Researcher: The target is the transcription antitermination protein NusB from Ignavibacteriota, and the binder is a nanobody.
Target sequence: MITIGRQKSKRRIIREKVLQVLYAYYFKSEGIDHLFNTVFEDVKKGPDRDFGRSLVDKVIINWKRYDLDLETNVQNWVIERIAILDLIIIKMGMAEINEFPEIPPKVTINECIEIAKEFSTDESGKFVNGILDRYHGDLRKSDKLNKSGLGKIDKPAKGSHG
Starting nanobody: EVQLVESGGGLVQPGGSLRLSCTTSTSLEDINSMGWYRQAPGKQRELVASISRVGSTNYADSMKGRFTISRDNARNTVFLEMNNLTTEDTAVYYCNAFLLDNSEYLERYWGQGTQVTVSS
Every structure and every binding outcome we discuss is computed, the outcomes being scored from predicted structures, and none of it is measured.

Researcher: Counting residues straight along the chain, I'm planning to introduce Glu107→Asp in CDR3. What happens to binding?

Modeller: Predicted binding increases, so the mutation is kept. Glu107 packs against the target's Arg81 and forms a salt bridge with it. Asp107 keeps the salt bridge but loses the packing. Presumably the negative charge matters more here than the longer side chain.

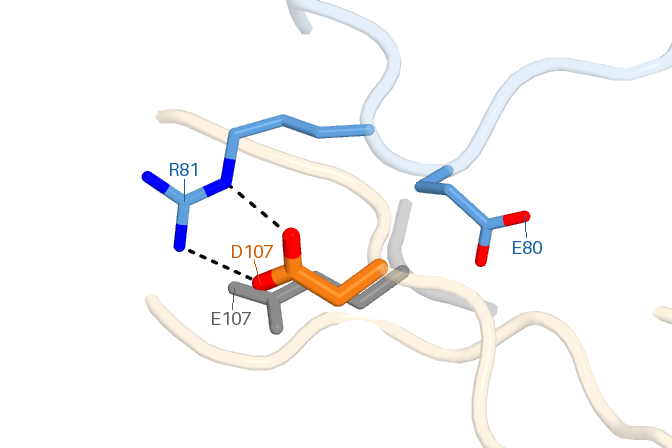
Close-up of Glu107→Asp near the target's Glu80 and Arg81, with the old side chain in gray, the new one in orange and the target's residues in blue. Dashes in these pictures mark polar contacts in a single prediction; the description keeps to bonds found in a majority of the models.

Researcher: Next come three mutations together: Ser52→Tyr and Val54→Asp in CDR2, and Phe98→Trp in CDR3. Would this design be expected to bind the target more tightly or more loosely than the best design so far?

Modeller: More tightly, by prediction, and all three are carried forward. Ser52 hardly meets the target, whereas Tyr52 packs on Lys64 and Asp67 and hydrogen-bonds to Asp67. Val54 gives up its packing on Leu68, and Asp54 finds no steady contact. Trp98 stays against Ile79 and Ile82 and adds Glu80, while leaving Val74 and Gln75. The pose also shifts, bringing the binder's Asn58 onto Lys64. A larger aromatic surface may help, but the three changes can't be credited separately.

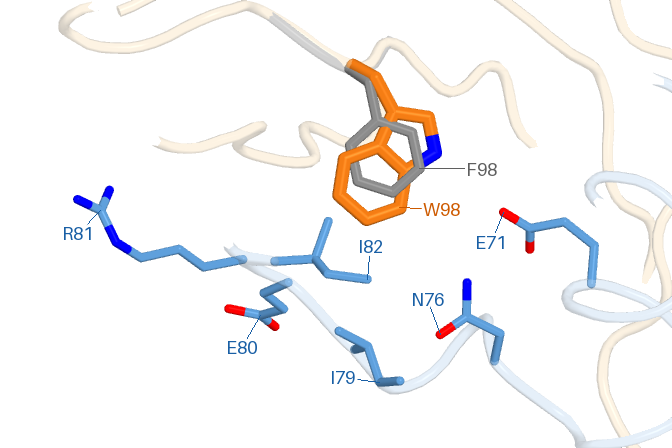
Close-up of Phe98→Trp, with the old binder laid onto the new pose, near the target's Glu71, Asn76, Ile79, Glu80, Arg81 and Ile82.

Researcher: Is the effect of Asn58→Trp, in CDR2, on affinity positive, negative or null?

Modeller: Negative, and by a large margin in the predictions, so the best design so far stays unchanged. The side chain of Asn58 hydrogen-bonds to the backbone of Lys64 and packs on that residue. Trp58 packs on Leu68 instead, and the neighbouring Tyr52 loses its hydrogen bond to Asp67. The likely problem is a bulky, mostly greasy side chain replacing a small polar one.

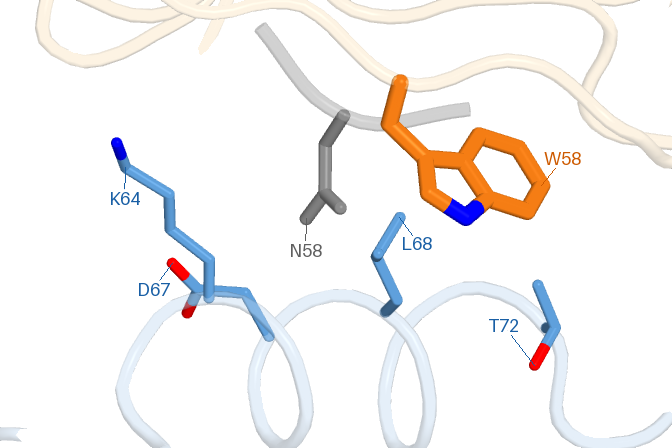
Close-up of Asn58→Trp near the target's Lys64, Asp67, Leu68 and Thr72.

Researcher: How does a design with Tyr105→Leu, in CDR3, stack up against the best design so far on binding?

Modeller: Far behind it, according to the predictions. Tyr105 packs on the target's Arg81 and Ala83. With Leu105 the model can't place the complex confidently, so there are no new contacts to trust. Leucine is greasy but has no aromatic ring, which may be what this spot misses.

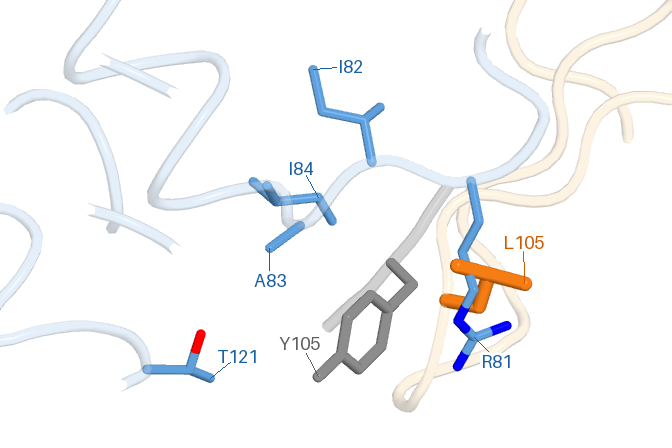
Close-up of Tyr105→Leu, with the variant laid onto the earlier design's pose, near the target's Arg81, Ile82, Ala83, Ile84 and Thr121.

Researcher: What happens to affinity for the target when Glu104→Gly is introduced into CDR3 of the binder?

Modeller: Predicted affinity holds roughly steady, and the mutation is not adopted. Residue 104 pairs with the target's Ile84 backbone to backbone, and Gly104 retains that bond. Tyr105 also gains packing on Ile82. The glutamate side chain seems to contribute little.

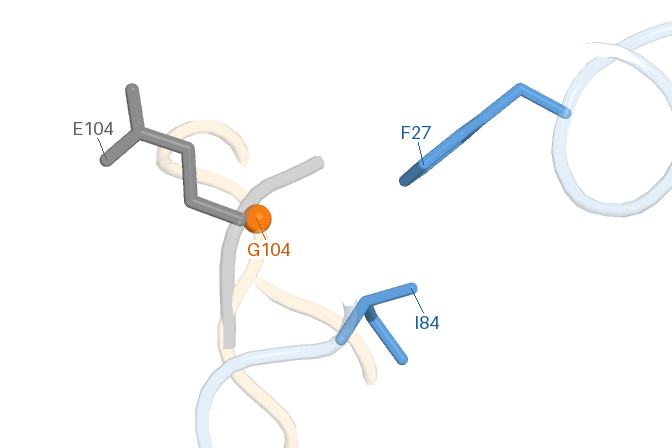
Close-up of Glu104→Gly near the target's Phe27 and Ile84.

Researcher: I'm planning to introduce Thr57→Tyr in CDR2 with Leu100→Phe and Tyr105→Arg in CDR3. What happens to binding?

Modeller: Predicted binding drops sharply. Beforehand, Thr57 only grazes Lys64, Leu100 packs on Phe27 and Ile84, and Tyr105 covers Arg81 and Ala83. No reliable pose emerges afterwards. Arg105 would put a positive charge near the target's Arg81, a plausible source of repulsion, but the three mutations aren't separated.

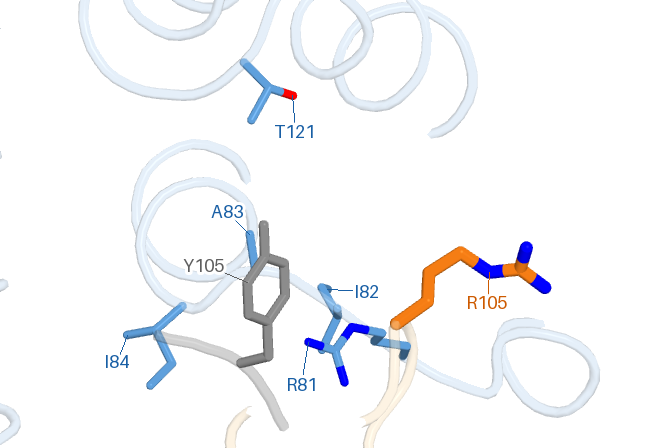
Close-up of Tyr105→Arg, with the variant laid onto the earlier design's pose, near the target's Arg81, Ile82, Ala83, Ile84 and Thr121.

Researcher: Take Asn32→Gln in CDR1 with Tyr105→Trp and Leu106→Trp in CDR3. Is this design predicted to bind more tightly or more loosely than the best design so far?

Modeller: Much more loosely, in the model's estimate. The original Asn32 hydrogen-bonds to Tyr26, Tyr105 packs on Arg81 and Ala83, and Leu106 packs on Ile82 and Ile84 while its backbone pairs with Ile82. The altered complex has no dependable pose. Two adjacent tryptophans may simply be too bulky, though the glutamine could share the blame.

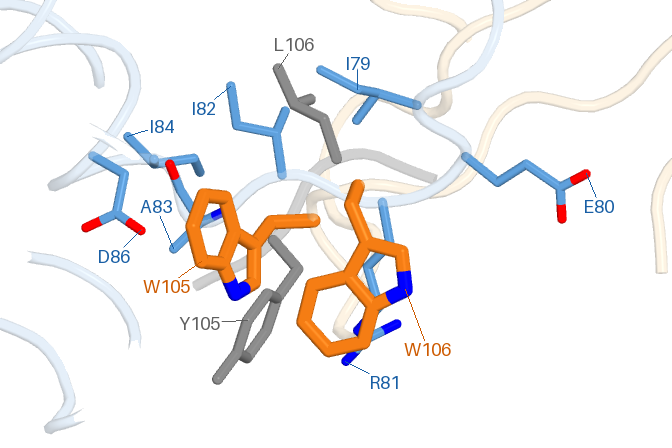
Close-up of Leu106→Trp and Tyr105→Trp, with the variant laid onto the earlier design's pose, near the target's Ile79, Glu80, Arg81, Ile82, Ala83, Ile84 and Asp86.

Researcher: Is the effect of Thr57→Gln and Tyr59→Leu, both in CDR2, plus Ser103→Met in CDR3, positive, negative or null?

Modeller: Strongly negative, as predicted. Thr57 and Tyr59 make only slight contact with Lys64 and Leu68, and their replacements make none that lasts. Met103 still packs on Phe27, as Ser103 does. The pose shifts, but these local contacts don't account for so large a fall.

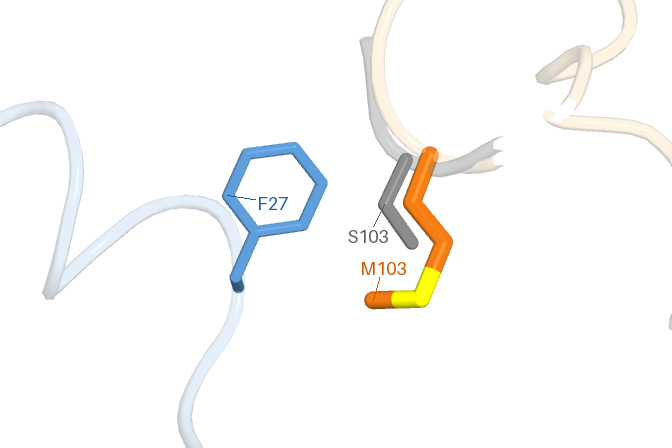
Close-up of Ser103→Met near the target's Phe27.

Researcher: How does Leu99→Lys, in CDR3, compare with the best design so far on binding?

Modeller: Roughly level in the predictions, so nothing is carried forward. Neither Leu99 nor Lys99 has a steady contact with the target. That probably explains why even a switch from greasy to charged matters so little.

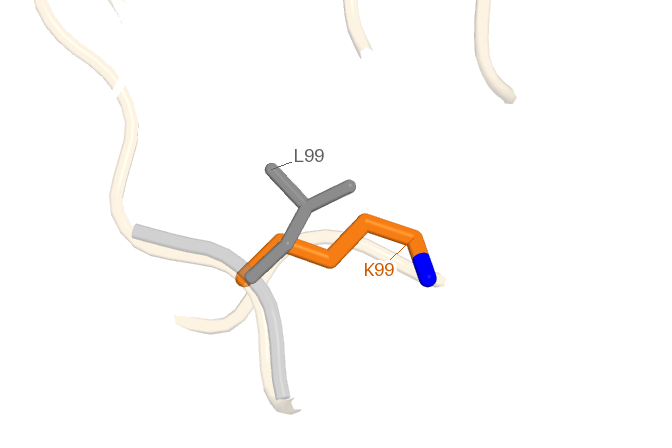
Close-up of Leu99→Lys, with no target residue close enough to be drawn.

Researcher: Back to position 105: what happens to affinity when Tyr105→Ile is introduced?

Modeller: Predicted affinity falls steeply. Tyr105's packing on Arg81 and Ala83 is again what is at stake, and again the model offers no trustworthy pose. Like leucine, isoleucine is greasy without being aromatic, so greasiness alone doesn't seem to be enough.

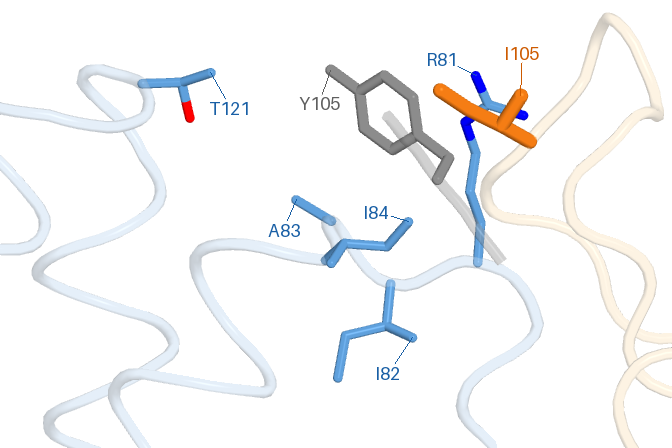
Close-up of Tyr105→Ile, with the variant laid onto the earlier design's pose, near the target's Arg81, Ile82, Ala83, Ile84 and Thr121.

Researcher: I'm planning to introduce three CDR3 mutations, Leu100→Met, Glu104→Tyr and Arg108→Tyr. What happens to binding?

Modeller: It decreases greatly in the predictions. Leu100 packs on Phe27 and Ile84, and residue 104 pairs with Ile84 through its backbone. Arg108 forms a salt bridge with Glu71, hydrogen-bonds to the backbone of Ile79, and both pairs with and packs on Glu80. The new pose is too uncertain to read. Tyrosine can't supply arginine's positive charge, a likely loss, but the other two changes remain suspects.

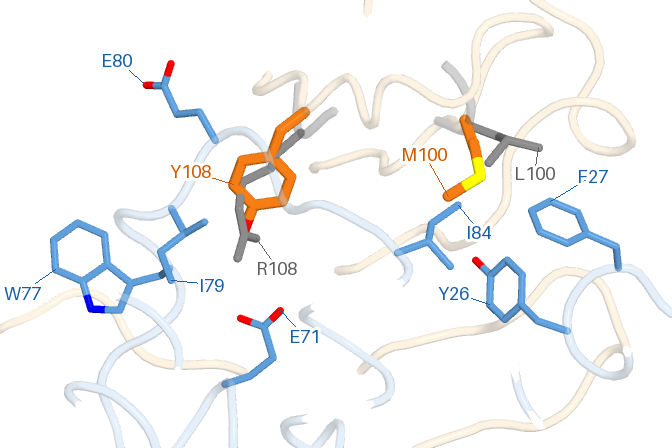
Close-up of Arg108→Tyr and Leu100→Met, with the variant laid onto the earlier design's pose, near the target's Tyr26, Phe27, Glu71, Trp77, Ile79, Glu80 and Ile84.

Researcher: Now Ser56→Ile and Asn58→Trp in CDR2, with Leu100→His in CDR3. Is the binding predicted to be tighter or looser than in the best design so far?

Modeller: Looser. Ile56 gains packing on Lys64, and His100 gains a hydrogen bond to Tyr26 while keeping contact with Ile84. But Trp58 leaves Lys64 for Leu68 and Thr72. Elsewhere, Tyr52 loses its bond to Asp67, Asp101 its salt bridge with Arg81, and Leu106 its packing on Ile82. The new contacts apparently don't repay those losses, whichever mutation causes them.

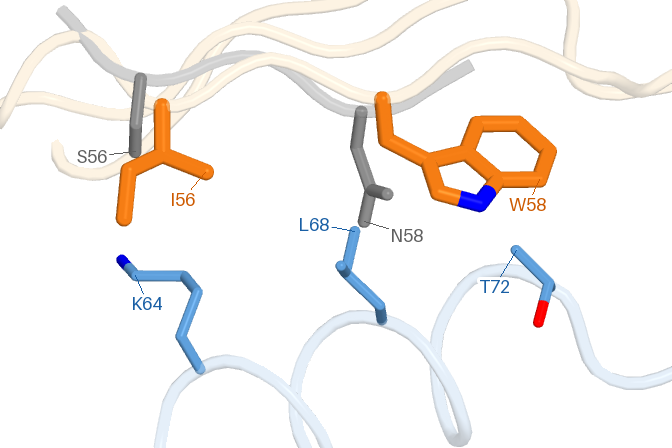
Close-up of Asn58→Trp and Ser56→Ile, with the old binder laid onto the new pose, near the target's Lys64, Leu68 and Thr72.

Researcher: Is the combined effect of Asn58→Leu in CDR2 with Leu100→Met and Leu106→Phe in CDR3 positive, negative or null?

Modeller: Negative in the predictions. Met100 keeps the packing on Phe27 and Ile84. Phe106 keeps its backbone pairing with Ile82 and its packing, and also reaches Phe27 and Leu87. Leu58, however, swaps the polar contact with Lys64 for packing on Asp67 and Leu68. That lost hydrogen bond may be the cost, though the trio isn't pulled apart.

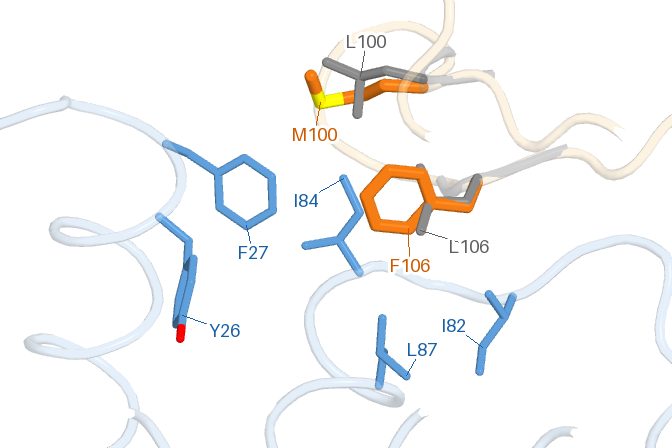
Close-up of Leu106→Phe and Leu100→Met near the target's Tyr26, Phe27, Ile82, Ile84 and Leu87.

Researcher: How does Arg108→Asn, alone in CDR3, stack up against the best design so far?

Modeller: Behind it, by prediction. Asn108 retains the contacts with Ile79 and Glu80 but not the salt bridge with Glu71. Ser50 and Tyr52 now hydrogen-bond to Glu71, while Tyr52 gives up Asp67 and Trp98 its packing on Glu80. Losing the positive charge is the simplest explanation.

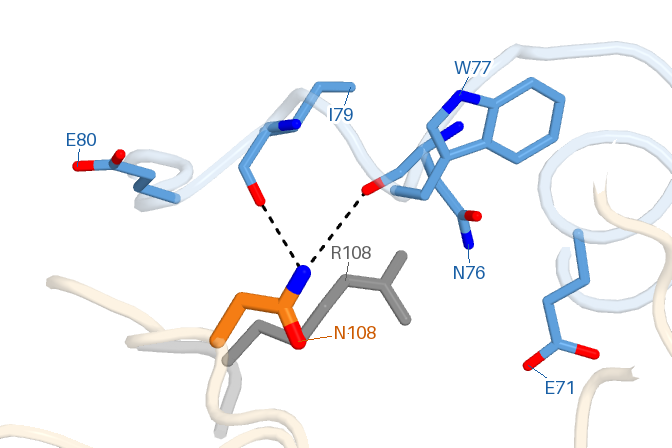
Close-up of Arg108→Asn near the target's Glu71, Asn76, Trp77, Ile79 and Glu80.

Researcher: What happens to affinity when Tyr105→Glu is introduced?

Modeller: Predicted affinity falls by a wide margin. Tyr105 sits on Arg81 and Ala83, and with Glu105 the pose is no longer credible. A negative charge might be expected to suit Arg81, yet it evidently doesn't make up for the lost aromatic packing.

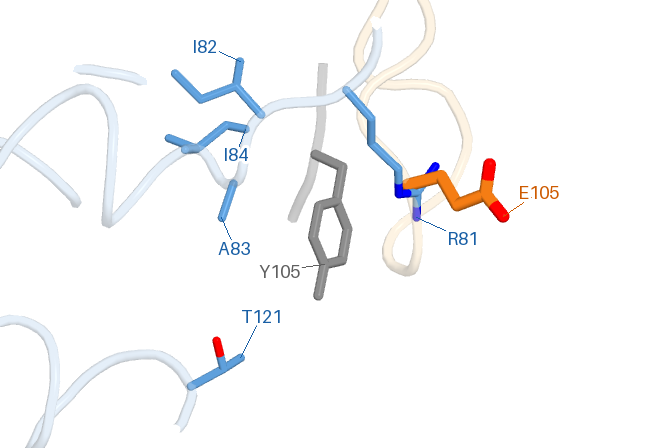
Close-up of Tyr105→Glu, with the variant laid onto the earlier design's pose, near the target's Arg81, Ile82, Ala83, Ile84 and Thr121.

Researcher: I'm planning to introduce Tyr52→Trp and Ser56→Asn in CDR2 together with Arg108→Asn in CDR3. What happens to binding?

Modeller: Predicted binding decreases heavily. The pose shifts: Trp52 moves from Lys64 and Asp67 to Tyr25, Ile60 and Trp63, and Asn58 loses its contacts with Lys64. Asn108 keeps only its contacts with Glu80. Arg108→Asn alone costs less, so the CDR2 pair probably adds to the damage, perhaps because tryptophan lacks tyrosine's hydroxyl.

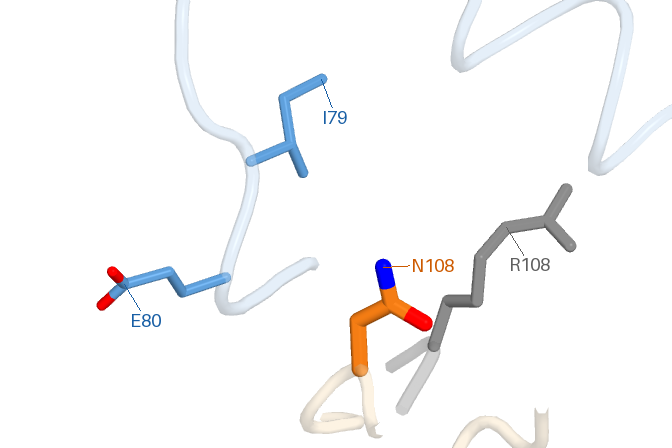
Close-up of Arg108→Asn, with the old binder laid onto the new pose, near the target's Ile79 and Glu80.

Researcher: Is the effect of Arg108→Glu on affinity positive, negative or null?

Modeller: Negative, and large in the predictions. Arg108's salt bridge with Glu71 can't survive a reversal of charge, and the model finds no convincing pose. Repulsion from Glu71 and Glu80 is the likely reason.

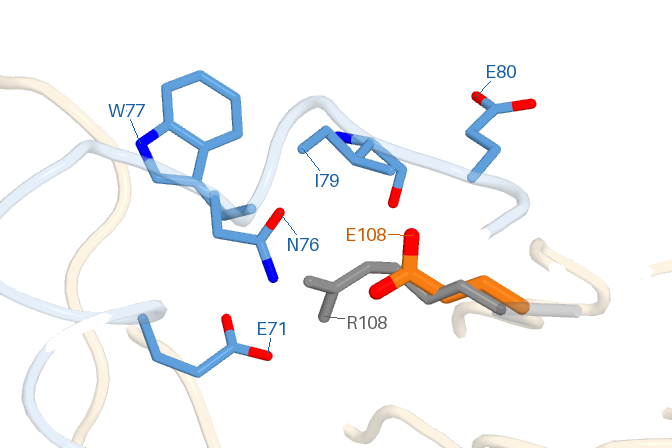
Close-up of Arg108→Glu, with the variant laid onto the earlier design's pose, near the target's Glu71, Asn76, Trp77, Ile79 and Glu80.

Researcher: Which design ends up the overall best?

Modeller: The one carrying Glu107→Asp, Ser52→Tyr, Val54→Asp and Phe98→Trp. It is predicted to bind far better than the starting nanobody.
Final design: EVQLVESGGGLVQPGGSLRLSCTTSTSLEDINSMGWYRQAPGKQRELVASIYRDGSTNYADSMKGRFTISRDNARNTVFLEMNNLTTEDTAVYYCNAWLLDNSEYLDRYWGQGTQVTVSS

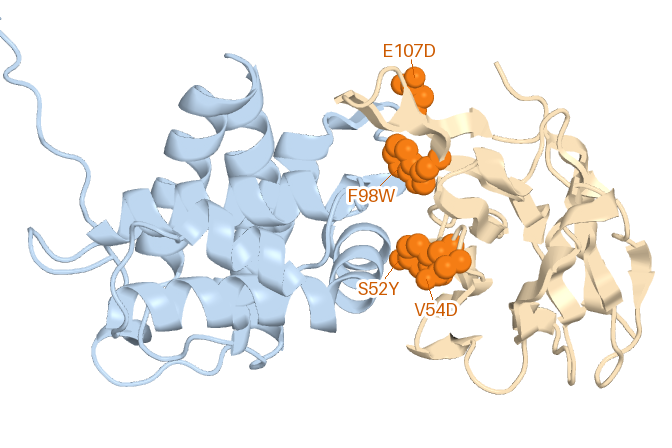
The whole final complex, with the target in pale blue, the binder in pale orange and the side chains that differ from the start as orange spheres.

Researcher: So what does this target want from a binder?

Modeller: The predictions favor a CDR3 that runs its backbone along the target's Glu80, Ile82 and Ile84, through binder residues 108, 106 and 104. Around that, keep Tyr105 over Arg81 and Ala83: leucine, isoleucine and glutamate each fail there alone, while arginine and tryptophan fail only in company. Keep a positive charge at 108 facing Glu71, since asparagine weakens the prediction and glutamate ruins it. Keep an acid at 107 for Arg81, with aspartate favored over glutamate.

In CDR2, position 58 favors a small polar side chain that reaches the backbone of Lys64. Tryptophan hurts there alone, and leucine is doubtful, tested only in a group. Tyr52 and Trp98 look useful, but they arrive together with Asp54, so their shares are unknown. Leu100 and Leu106 fill a greasy patch around Phe27, Ile82 and Ile84, and their replacements are never tested alone.

Positions 99 and 104 are more forgiving, at least toward lysine and glycine respectively. Above all, avoid trading a polar or charged contact for mere bulk: extra packing doesn't reliably improve the prediction.